# Substitutions in an antibody Fv against periplasmic divalent cation tolerance protein

The starting design was an antibody Fv: VH: QVQLQQPGAELVMPGASVKLSCKASGYTSTKYYIHWVKQRPGEGLEWIGEIRVDLDKTNDNQKFKGKATLTVDKSSSTAYMQLSSLTSEDSAVYYCARRDGRPADSAFMQYWGQGTSVTVSS VL: DIQMTQSPSSLSASLGGKVTITCKASQDIYFELAWYQHKPGKGPRLLIHYADQLQPGIPSRFSGSGSGRDYSFSISNLEPVDIATYYCLQINKGRTFGAGTKLELK

Its target was periplasmic divalent cation tolerance protein, or possibly one domain of it: MDSIVLVYTTFSNLEEARAISEELLNKKLIICVNIFPKVNSLYLWKGEIHNSYEIVTIMKSRSDQVDGIIKKIEAMHSYDQPAVIVIPIEKTNKSFTNWVNNVLI

Modelled complex:
């Protein structure tokens, strides 16, 4: 019924990434997060390619938590239009699924 | 173009309070931070705190707890900083600042006001 | 809190020369450091963010580098308009400016 998902989003700095990730963990909306500092970000803006650095997060959760995760990230995020991308997972090992179901309510 | 307007000077008495304004223009989103920075004569820059305009939520430098109170009036796009119990140590230039509004926006202070010079008379 | 130790406090340099300013953080700040130029009577101007990324419109004679706790800022081919006080700023946890470096001409 409920599948495992990854949630991808980015932040402008580590302080924000940590604060939002901790809030999601405390609310049991996600079970864990990987935080990647100093990721090169190439993006289009006003017809030009720009280069910057971002913090990338990859969060692990269950599909029934997705609406809550998106709502919380959008409310807390400092970007005007944050990208919050849900990646469905075809298959995971049983021990990981058990851990997710034991942590998330 | 983003602009932050601050009054040029305030002369205030010791023990009083003053409310400094920072009016933003050229930006329609309320999803941003206004930062406040202090500089005493002949000294460096010191971060006071920030307020998230759409949430009316602050993060303050603990050094200024009880001294500075940050607020915002969304309808006028104006951020305020109230300084209480003024002493000569509060005589300084106070800047407001905000970050760039681009996608993948940097959290660094990009746009700055010209500063308000506060003089606490003795 | 993260402390930033900026060196030197002042510099005297010749036109056309090169200067280097350093900032050391009390802990790893993961490239979350900017360099600002501040002239009297004006608000500070952001030159470099994320340690090494030059802001649009800033001349390439300005540069930044570093990692971990140790960061450097350089100005090559000094011009009279570069006379200012320069500050680093970290944003990894809270916001902390370095004490500043006043650049003067010889």
């Amino acid at each position: 019924m409920d599948s495992i998902v990854l949630v991808y989003t980015t932040f402008s700095n580590l302080e924000e990434a940590r604060a939002i990730s901790e809030e999601l963990l405390n609310k049991k909306l996600i079970i864990c997060v990987n935080i990647f500092p100093k990721v090169n970000s190439l993006y289009l803006w006003k017809g030009e390619i720009h280069n910057s650095y971002e913090i990338v997060t990859i969060m692990k959760s269950r599909s029934d938590q997705v609406d809550g995760i998106i709502k919380k990230i959008e409310a807390m995020h400092s970007y005007d239009q944050p990208a919050v991308i849900v990646i469905p997972i075809e298959k995971t090992n049983k021990s990981f699924t058990n851990w997710v179901n034991n942590v998330l309510i | 173009q983003v602009q932050l307007q601050q009054p040029g000077a305030e002369l205030v008495m010791p023990g009083a309070s003053v409310k400094l304004s920072c009016k933003a223009s050229g930006y329609t989103s309320t999803k941003y931070y206004i930062h406040w920075v202090k500089q005493r004569p002949g000294e460096g820059l010191e971060w006071i705190g920030e307020i998230r305009v759409d949430l009316d939520k602050t993060n303050d430098n603990q050094k200024f707890k009880g001294k500075a109170t940050l607020t915002v009036d969304k309808s006028s796009s104006t951020a305020y900083m109230q300084l209480s119990s003024l002493t000569s140590e509060d005589s300084a230039v106070y800047y407001c600042a905000r970050r760039d509004g681009r996608p993948a926006d940097s959290a660094f202070m990009q746009y700055w006001g010209q500063g308000t010079s506060v003089t606490v008379s003795s | 809190d993260i402390q930033m130790t900026q060196s030197p406090s002042s510099l005297s340099a010749s036109l056309g020369g090169k200067v280097t300013i350093t900032c050391k953080a009390s802990q790893d700040i993961y490239f979350e450091l900017a360099w600002y130029q501040h002239k009297p009577g004006k608000g500070p101007r952001l030159l470099i963010h994320y340690a090494d990324q030059l802001q649009p419109g800033i001349p390439s004679r300005f540069s930044g580098s570093g990692s971990g706790r140790d960061y450097s800022f350089s100005i090559s081919n000094l011009e009279p308009v570069d006379i200012a006080t320069y500050y680093c700023l970290q944003i990894n946890k809270g916001r902390t400016f370095g004490a500043g470096t006043k650049l003067e001409l010889k």

All structures and outcomes here were computed, and none was confirmed by experiment. Numbering runs sequentially along each chain and follows no antibody scheme.

The heavy chain lay against the target's 77–81 loop, with heavy-chain Y27 and S29 hydrogen-bonding to target D80, while CDR-H3 reached target Y43, W45 and E54. The light chain covered the start of a helix, where light-chain E32 hydrogen-bonded to the backbone of target L14 and light-chain R95 formed a salt bridge with target E15. This design was the first baseline.

## Step 1: heavy-chain R99H, light-chain N92D/R95F

Heavy-chain R99 had hydrogen-bonded to target S78, the light-chain N92 backbone had bonded to target R18, and light-chain R95 had paired with target E15. The variant ranked far worse. No reliable pose emerged, though adding an acid and removing a positive charge near target E15 may have been unfavorable.

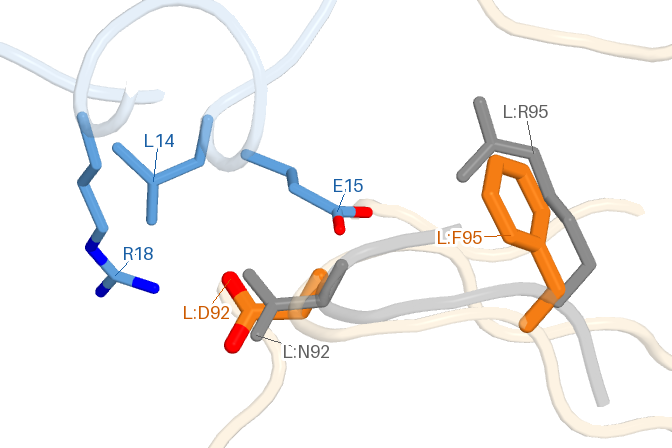
Light-chain N92D/R95F near target L14, E15 and R18, with old side chains gray, new ones orange and target residues blue. Dashes in these pictures mark polar contacts in a single prediction; the discussion ignores those that don't recur across predictions.

## Step 2: heavy-chain Y27W/P103K, light-chain E32R

Heavy-chain Y27 and P103 had contacted target D80 and W45, respectively, and light-chain E32 had held the target L14 backbone. This combination came out far behind in the prediction. Its placement was too uncertain to interpret, leaving the charge reversal as only one possible cause.

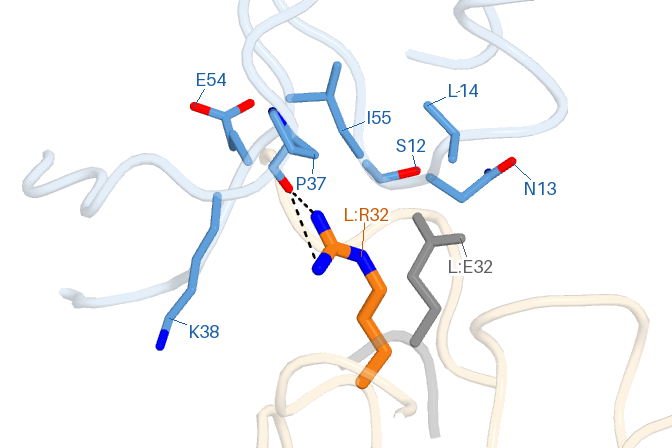
Light-chain E32R beside target S12, N13 and L14.

## Step 3: heavy-chain R99I, light-chain Y30W

Heavy-chain R99 had bonded to target S78, and light-chain Y30 had rested on target L14. The ranking hardly moved, so the baseline stayed. Isoleucine made no lasting contact, but tryptophan added target P37, and the CDR-H3 backbone gained bonds to target Y79 and D80. Gains and losses may have cancelled.

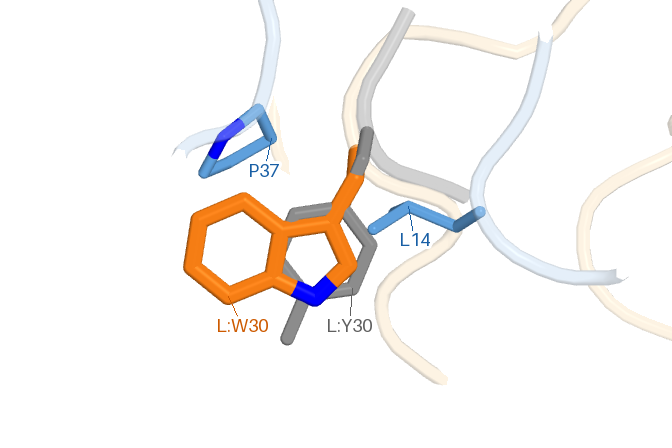
Light-chain Y30W with target L14 and P37.

## Step 4: heavy-chain D54F

Heavy-chain D54, in CDR-H2, had made no consistent target contact. Its substitution was predicted to strengthen binding and entered the baseline. Phenylalanine lay against target M76, H77 and S78, and heavy-chain L55 also met target M76. Heavy-chain K31 replaced heavy-chain R52 in bonding to the target H77 backbone. An aromatic ring probably covered this patch better than a small acid that prefers water.

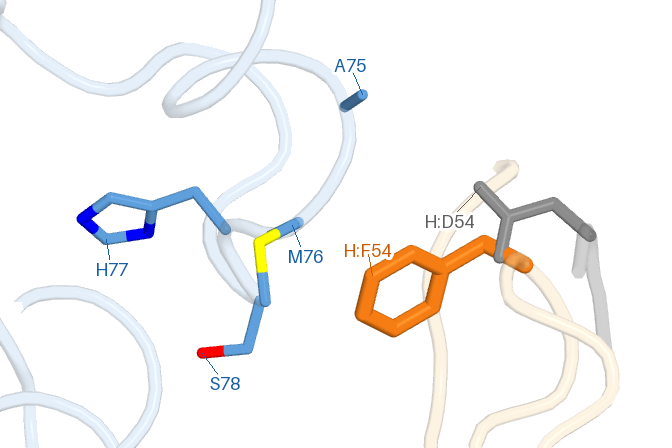
Heavy-chain D54F near target M76, H77 and S78.

## Step 5: heavy-chain K31L/A104G, light-chain Y30M

Heavy-chain K31 had bonded to the backbone of target E74, H77 and Y79. Heavy-chain A104 had nestled against target Y43, E54 and Y79, and light-chain Y30 against target L14. The result ranked lower.

Leucine touched target D80, glycine made only glancing contacts, and methionine met target L14 and P37. Heavy-chain F54 lost its packing. Missing hydrogen bonds and a looser fit could both have contributed.

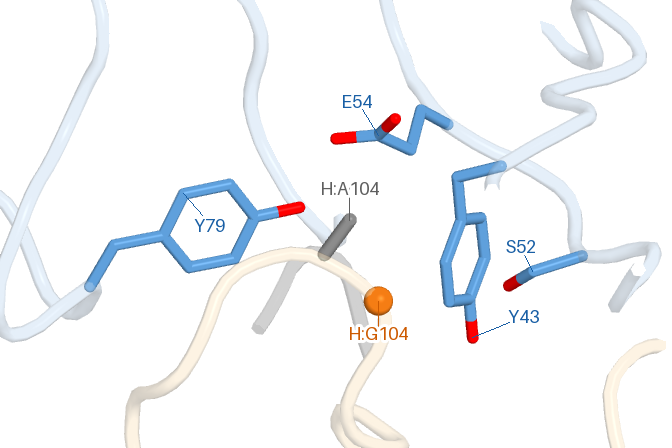
Heavy-chain A104G among target Y43, S52, E54 and Y79.

## Step 6: heavy-chain A107L, light-chain D52Y

Heavy-chain A107 had sat against target N13, while light-chain D52 had grazed target K38 and Y53. Together the substitutions were predicted to weaken binding. Tyrosine packed against the residues aspartate had grazed, but leucine found no stable partner, and heavy-chain K31 lost its bond to target Y79. The alanine's space may have been too small for leucine.

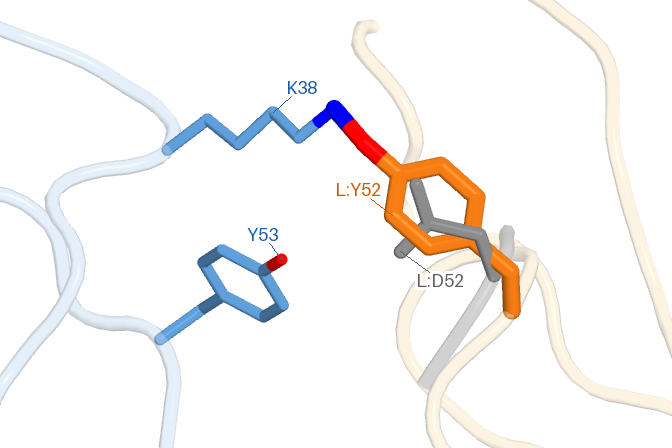
Light-chain D52Y beside target K38 and Y53.

## Step 7: heavy-chain K31R/P103V

Heavy-chain K31 had bonded to the backbone of target E74, H77 and Y79, and heavy-chain P103 had contacted target Y43 and W45. The pair came out ahead in the prediction and was carried forward.

Arginine kept the lysine's bonds and added contacts with target S78 and D80, whereas valine only brushed target Y43. Heavy-chain R99 and A107 reached target S12, and heavy-chain F54 left target M76. Either broader loop coverage or a resettled CDR-H3 could explain the gain.

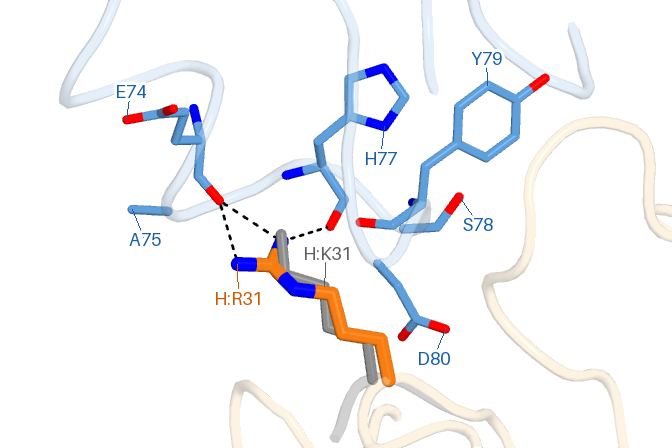
Heavy-chain K31R with target E74 and H77 through D80.

## Step 8: heavy-chain F54Y/R99H, light-chain N92T

Heavy-chain F54 had covered target H77 and S78, and heavy-chain R99 had engaged target S12, E16 and S78. The light-chain N92 backbone had bonded to target R18. This set ranked worse than the baseline. Tyrosine added a bond to the target M76 backbone, but histidine lost the arginine's contacts and threonine merely skimmed the helix. Those losses probably outweighed the new bond.

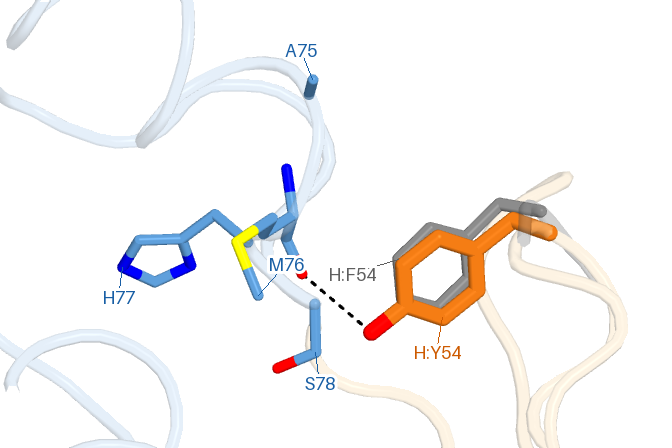
Heavy-chain F54Y near target M76, H77 and S78.

## Step 9: light-chain F31G/Q53M/R95K

Light-chain F31 had leaned on target K38, light-chain Q53 had bonded to target Y53, and light-chain R95 had paired with target E15. The variant ranked higher and became the baseline. Methionine lay along target N51, S52 and Y53, lysine preserved the salt bridge, and glycine scarcely reached target K38. Wider strand contact may have helped, but this step did not isolate it.

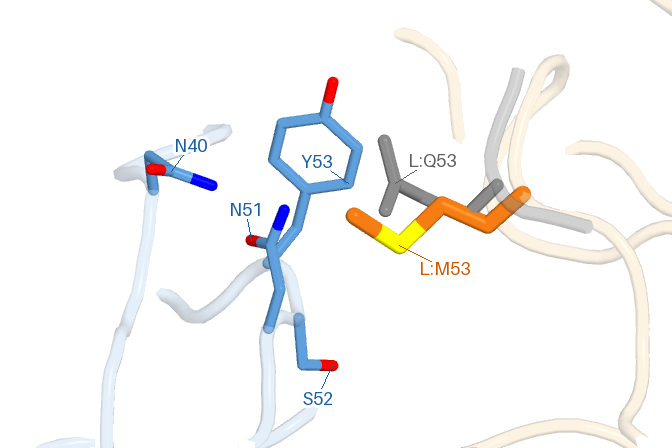
Light-chain Q53M alongside target N51, S52 and Y53.

## Step 10: heavy-chain R31K, light-chain M53Q

Before these reversions, heavy-chain R31 had reached target E74, H77, S78 and D80, and light-chain M53 had spanned target N51 to Y53. The prediction came out level, leaving the baseline unchanged. Lysine lost target D80 and glutamine touched only target Y53, suggesting that the extra contacts mattered little.

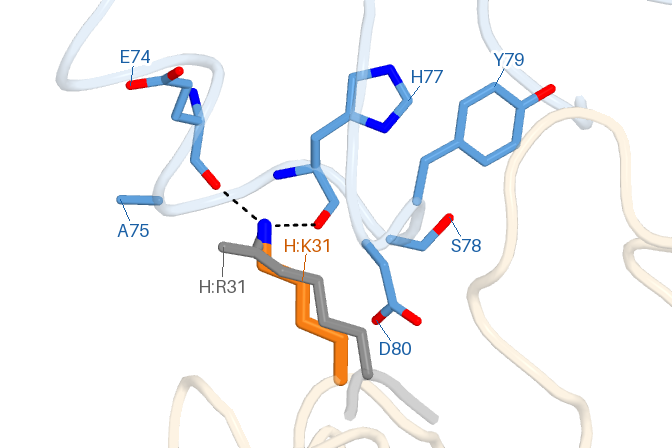
Heavy-chain R31K near target E74, H77, S78 and D80.

## Step 11: heavy-chain R102F/A104H

Heavy-chain R102 had lightly touched target W45, Y79 and D80, while heavy-chain A104 had fitted against target Y43 and E54. The pair ranked about the same and was not kept. Phenylalanine settled on target W45. Histidine retained the alanine's packing without its backbone bonds to target Y43 and S52, perhaps making an even trade overall.

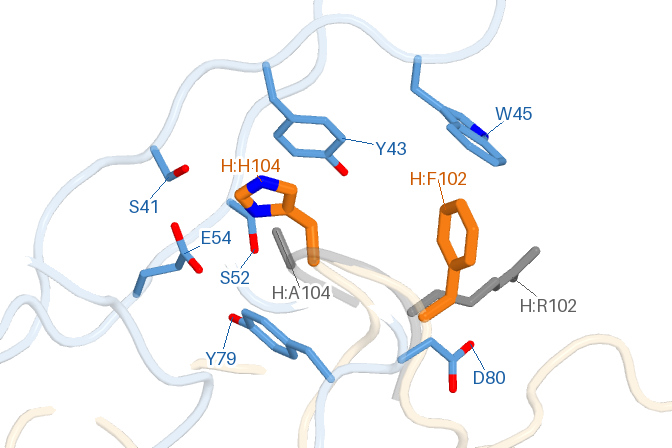
Heavy-chain R102F/A104H around target Y43, W45 and E54.

## Step 12: heavy-chain G101N, light-chain K93S

Heavy-chain G101 had bonded to target D80, backbone to backbone, and light-chain K93 had grazed target E15 and R18. Predicted binding was essentially unchanged, and the baseline stood. Both new residues made only faint contacts, and heavy-chain R31 lost its packing against target S78 and D80. The contacts did not explain why this was tolerated.

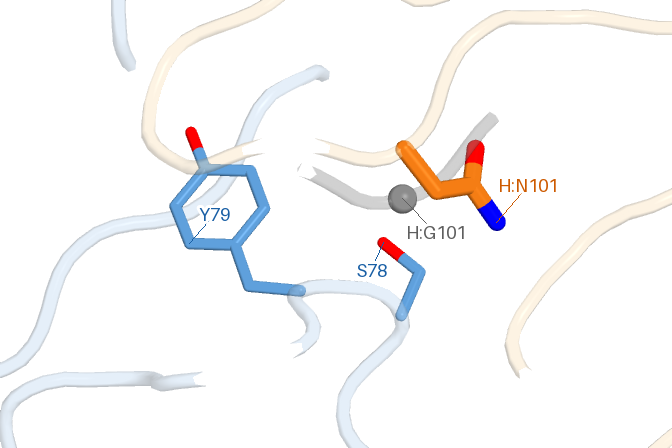
Heavy-chain G101N beside target S78 and Y79.

## Step 13: heavy-chain R52K, light-chain E32D/D52I

Heavy-chain R52 had lacked a steady partner. Light-chain E32 had bonded to the target L14 backbone, and light-chain D52 to target Y53. The design ranked far lower. Without a dependable pose the cause stayed open, although aspartate may have been too short to reach the backbone.

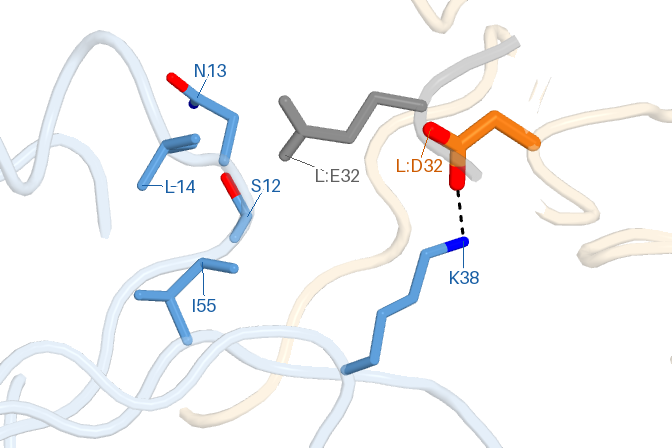
Light-chain E32D near target S12, N13 and L14.

## Step 14: heavy-chain A104W/D105I, light-chain N92L

Heavy-chain A104 had contacted target Y43, S52 and E54, heavy-chain D105 had brushed target S12 and Y43, and light-chain N92 had bonded to target R18. In the prediction, the variant came out behind. Tryptophan gained target W45 but lost target S52 and E54, isoleucine had no regular contact, and leucine traded target R18 for target L14. Nonpolar packing apparently failed to repay the lost polar contacts.

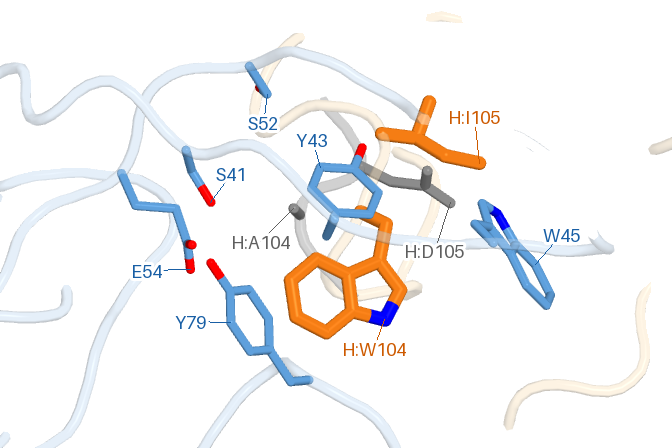
Heavy-chain A104W/D105I with target Y43, W45, S52 and E54.

## Step 15: heavy-chain R31K

Heavy-chain R31 had bonded to the backbone of target E74 and H77 and covered target S78 and D80. On its own, the reversion ranked level with the baseline, which was retained. Lysine bonded to the backbone of target E74, H77 and Y79, so either long, positive side chain seemed adequate. This cautioned against crediting arginine alone for step 7.

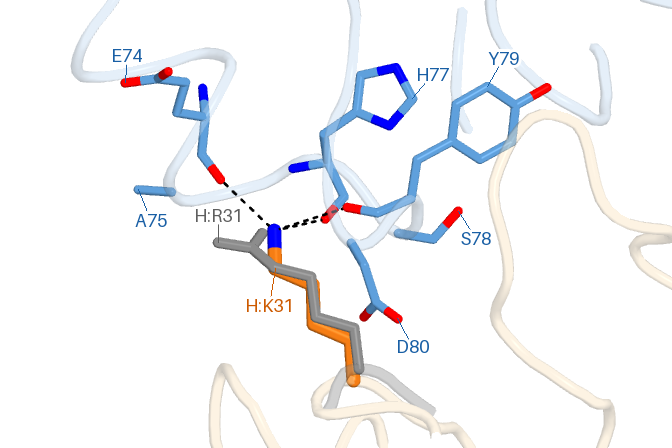
Heavy-chain R31K beside target E74, H77 and Y79.

## Step 16: light-chain E32T

Light-chain E32 had lain against target N13 and L14 and bonded to the latter's backbone. This single substitution was predicted to weaken binding greatly. Threonine made no persistent contact, and a new bond from heavy-chain N59 to target E15 did not compensate. Backbone NH groups at the start of a helix favor a carboxylate partner, so glutamate's charge and reach probably both mattered, consistent with steps 2 and 13.

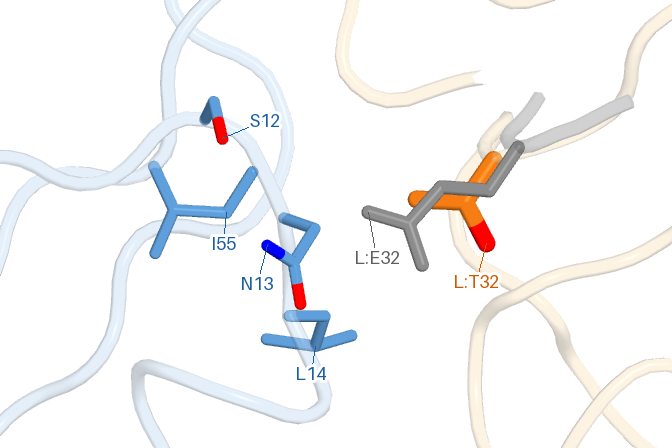
Light-chain E32T with target S12, N13 and L14.

## Step 17: heavy-chain R31N, light-chain Y30F

Heavy-chain R31 had reached the backbone of target E74 and H77, and light-chain Y30 had covered target L14 and P37. The pair ranked worse. Phenylalanine kept the tyrosine's contacts, while asparagine bonded only to target S78 and D80. Its shorter, uncharged side chain was the likelier cause.

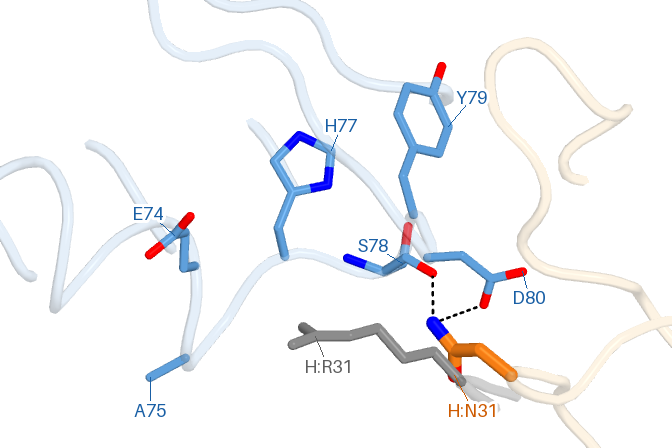
Heavy-chain R31N near target E74, H77, S78 and D80.

## Step 18: heavy-chain R99H/R102F, light-chain K95R

Heavy-chain R99 had bonded to target S12 and S78, heavy-chain R102 had skimmed target W45, Y79 and D80, and light-chain K95 had paired with target E15. The combination ranked lower. The salt bridge survived and phenylalanine met target W45 and D80, but histidine had no stable contact. It was the main suspect, although losing this arginine had been tolerated in step 3.

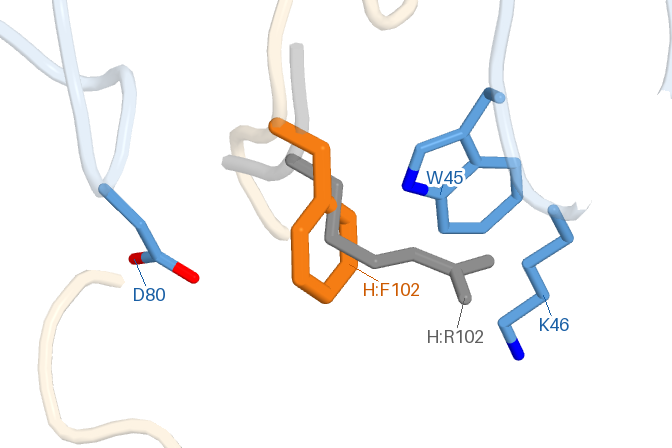
Heavy-chain R102F beside target W45, K46 and D80.

## The final design and what the predictions favor

The best design was the baseline from step 9: VH: QVQLQQPGAELVMPGASVKLSCKASGYTSTRYYIHWVKQRPGEGLEWIGEIRVFLDKTNDNQKFKGKATLTVDKSSSTAYMQLSSLTSEDSAVYYCARRDGRVADSAFMQYWGQGTSVTVSS VL: DIQMTQSPSSLSASLGGKVTITCKASQDIYGELAWYQHKPGKGPRLLIHYADMLQPGIPSRFSGSGSGRDYSFSISNLEPVDIATYYCLQINKGKTFGAGTKLELK

It carried heavy-chain K31R/D54F/P103V and light-chain F31G/Q53M/R95K. It ranked far better than the start, with a moderately confident predicted interface.

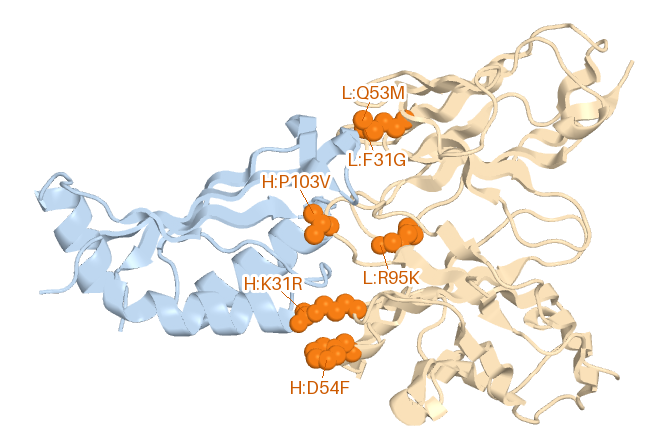
The final complex, with the target pale blue, the binder pale orange and side chains that differ from the start as orange spheres.

At the helix beginning at target L14, the predictions most clearly favored glutamate at light-chain 32. Every variant replacing it ranked far worse, though only threonine was tested alone. Lysine or arginine at light-chain 95 paired with target E15, and an aromatic residue at light-chain 30 covered target L14 and P37.

Around target E74 to D80, they favored a long, positive hydrogen-bond donor at heavy-chain 31 and phenylalanine over aspartate at heavy-chain 54. The latter was the only isolated gain, although its packing did not persist among the final contacts. Arginine at heavy-chain 99 bridged target S12 and S78, while alanine at heavy-chain 104 fitted against target Y43 and E54.

On the weaker evidence of combined substitutions, the predictions argued against leucine or asparagine at heavy-chain 31, histidine at heavy-chain 99, glycine or tryptophan at heavy-chain 104, leucine at heavy-chain 107, and replacing light-chain N92. Overall, they favored added packing where the hydrogen bonds to the target's backbone were preserved.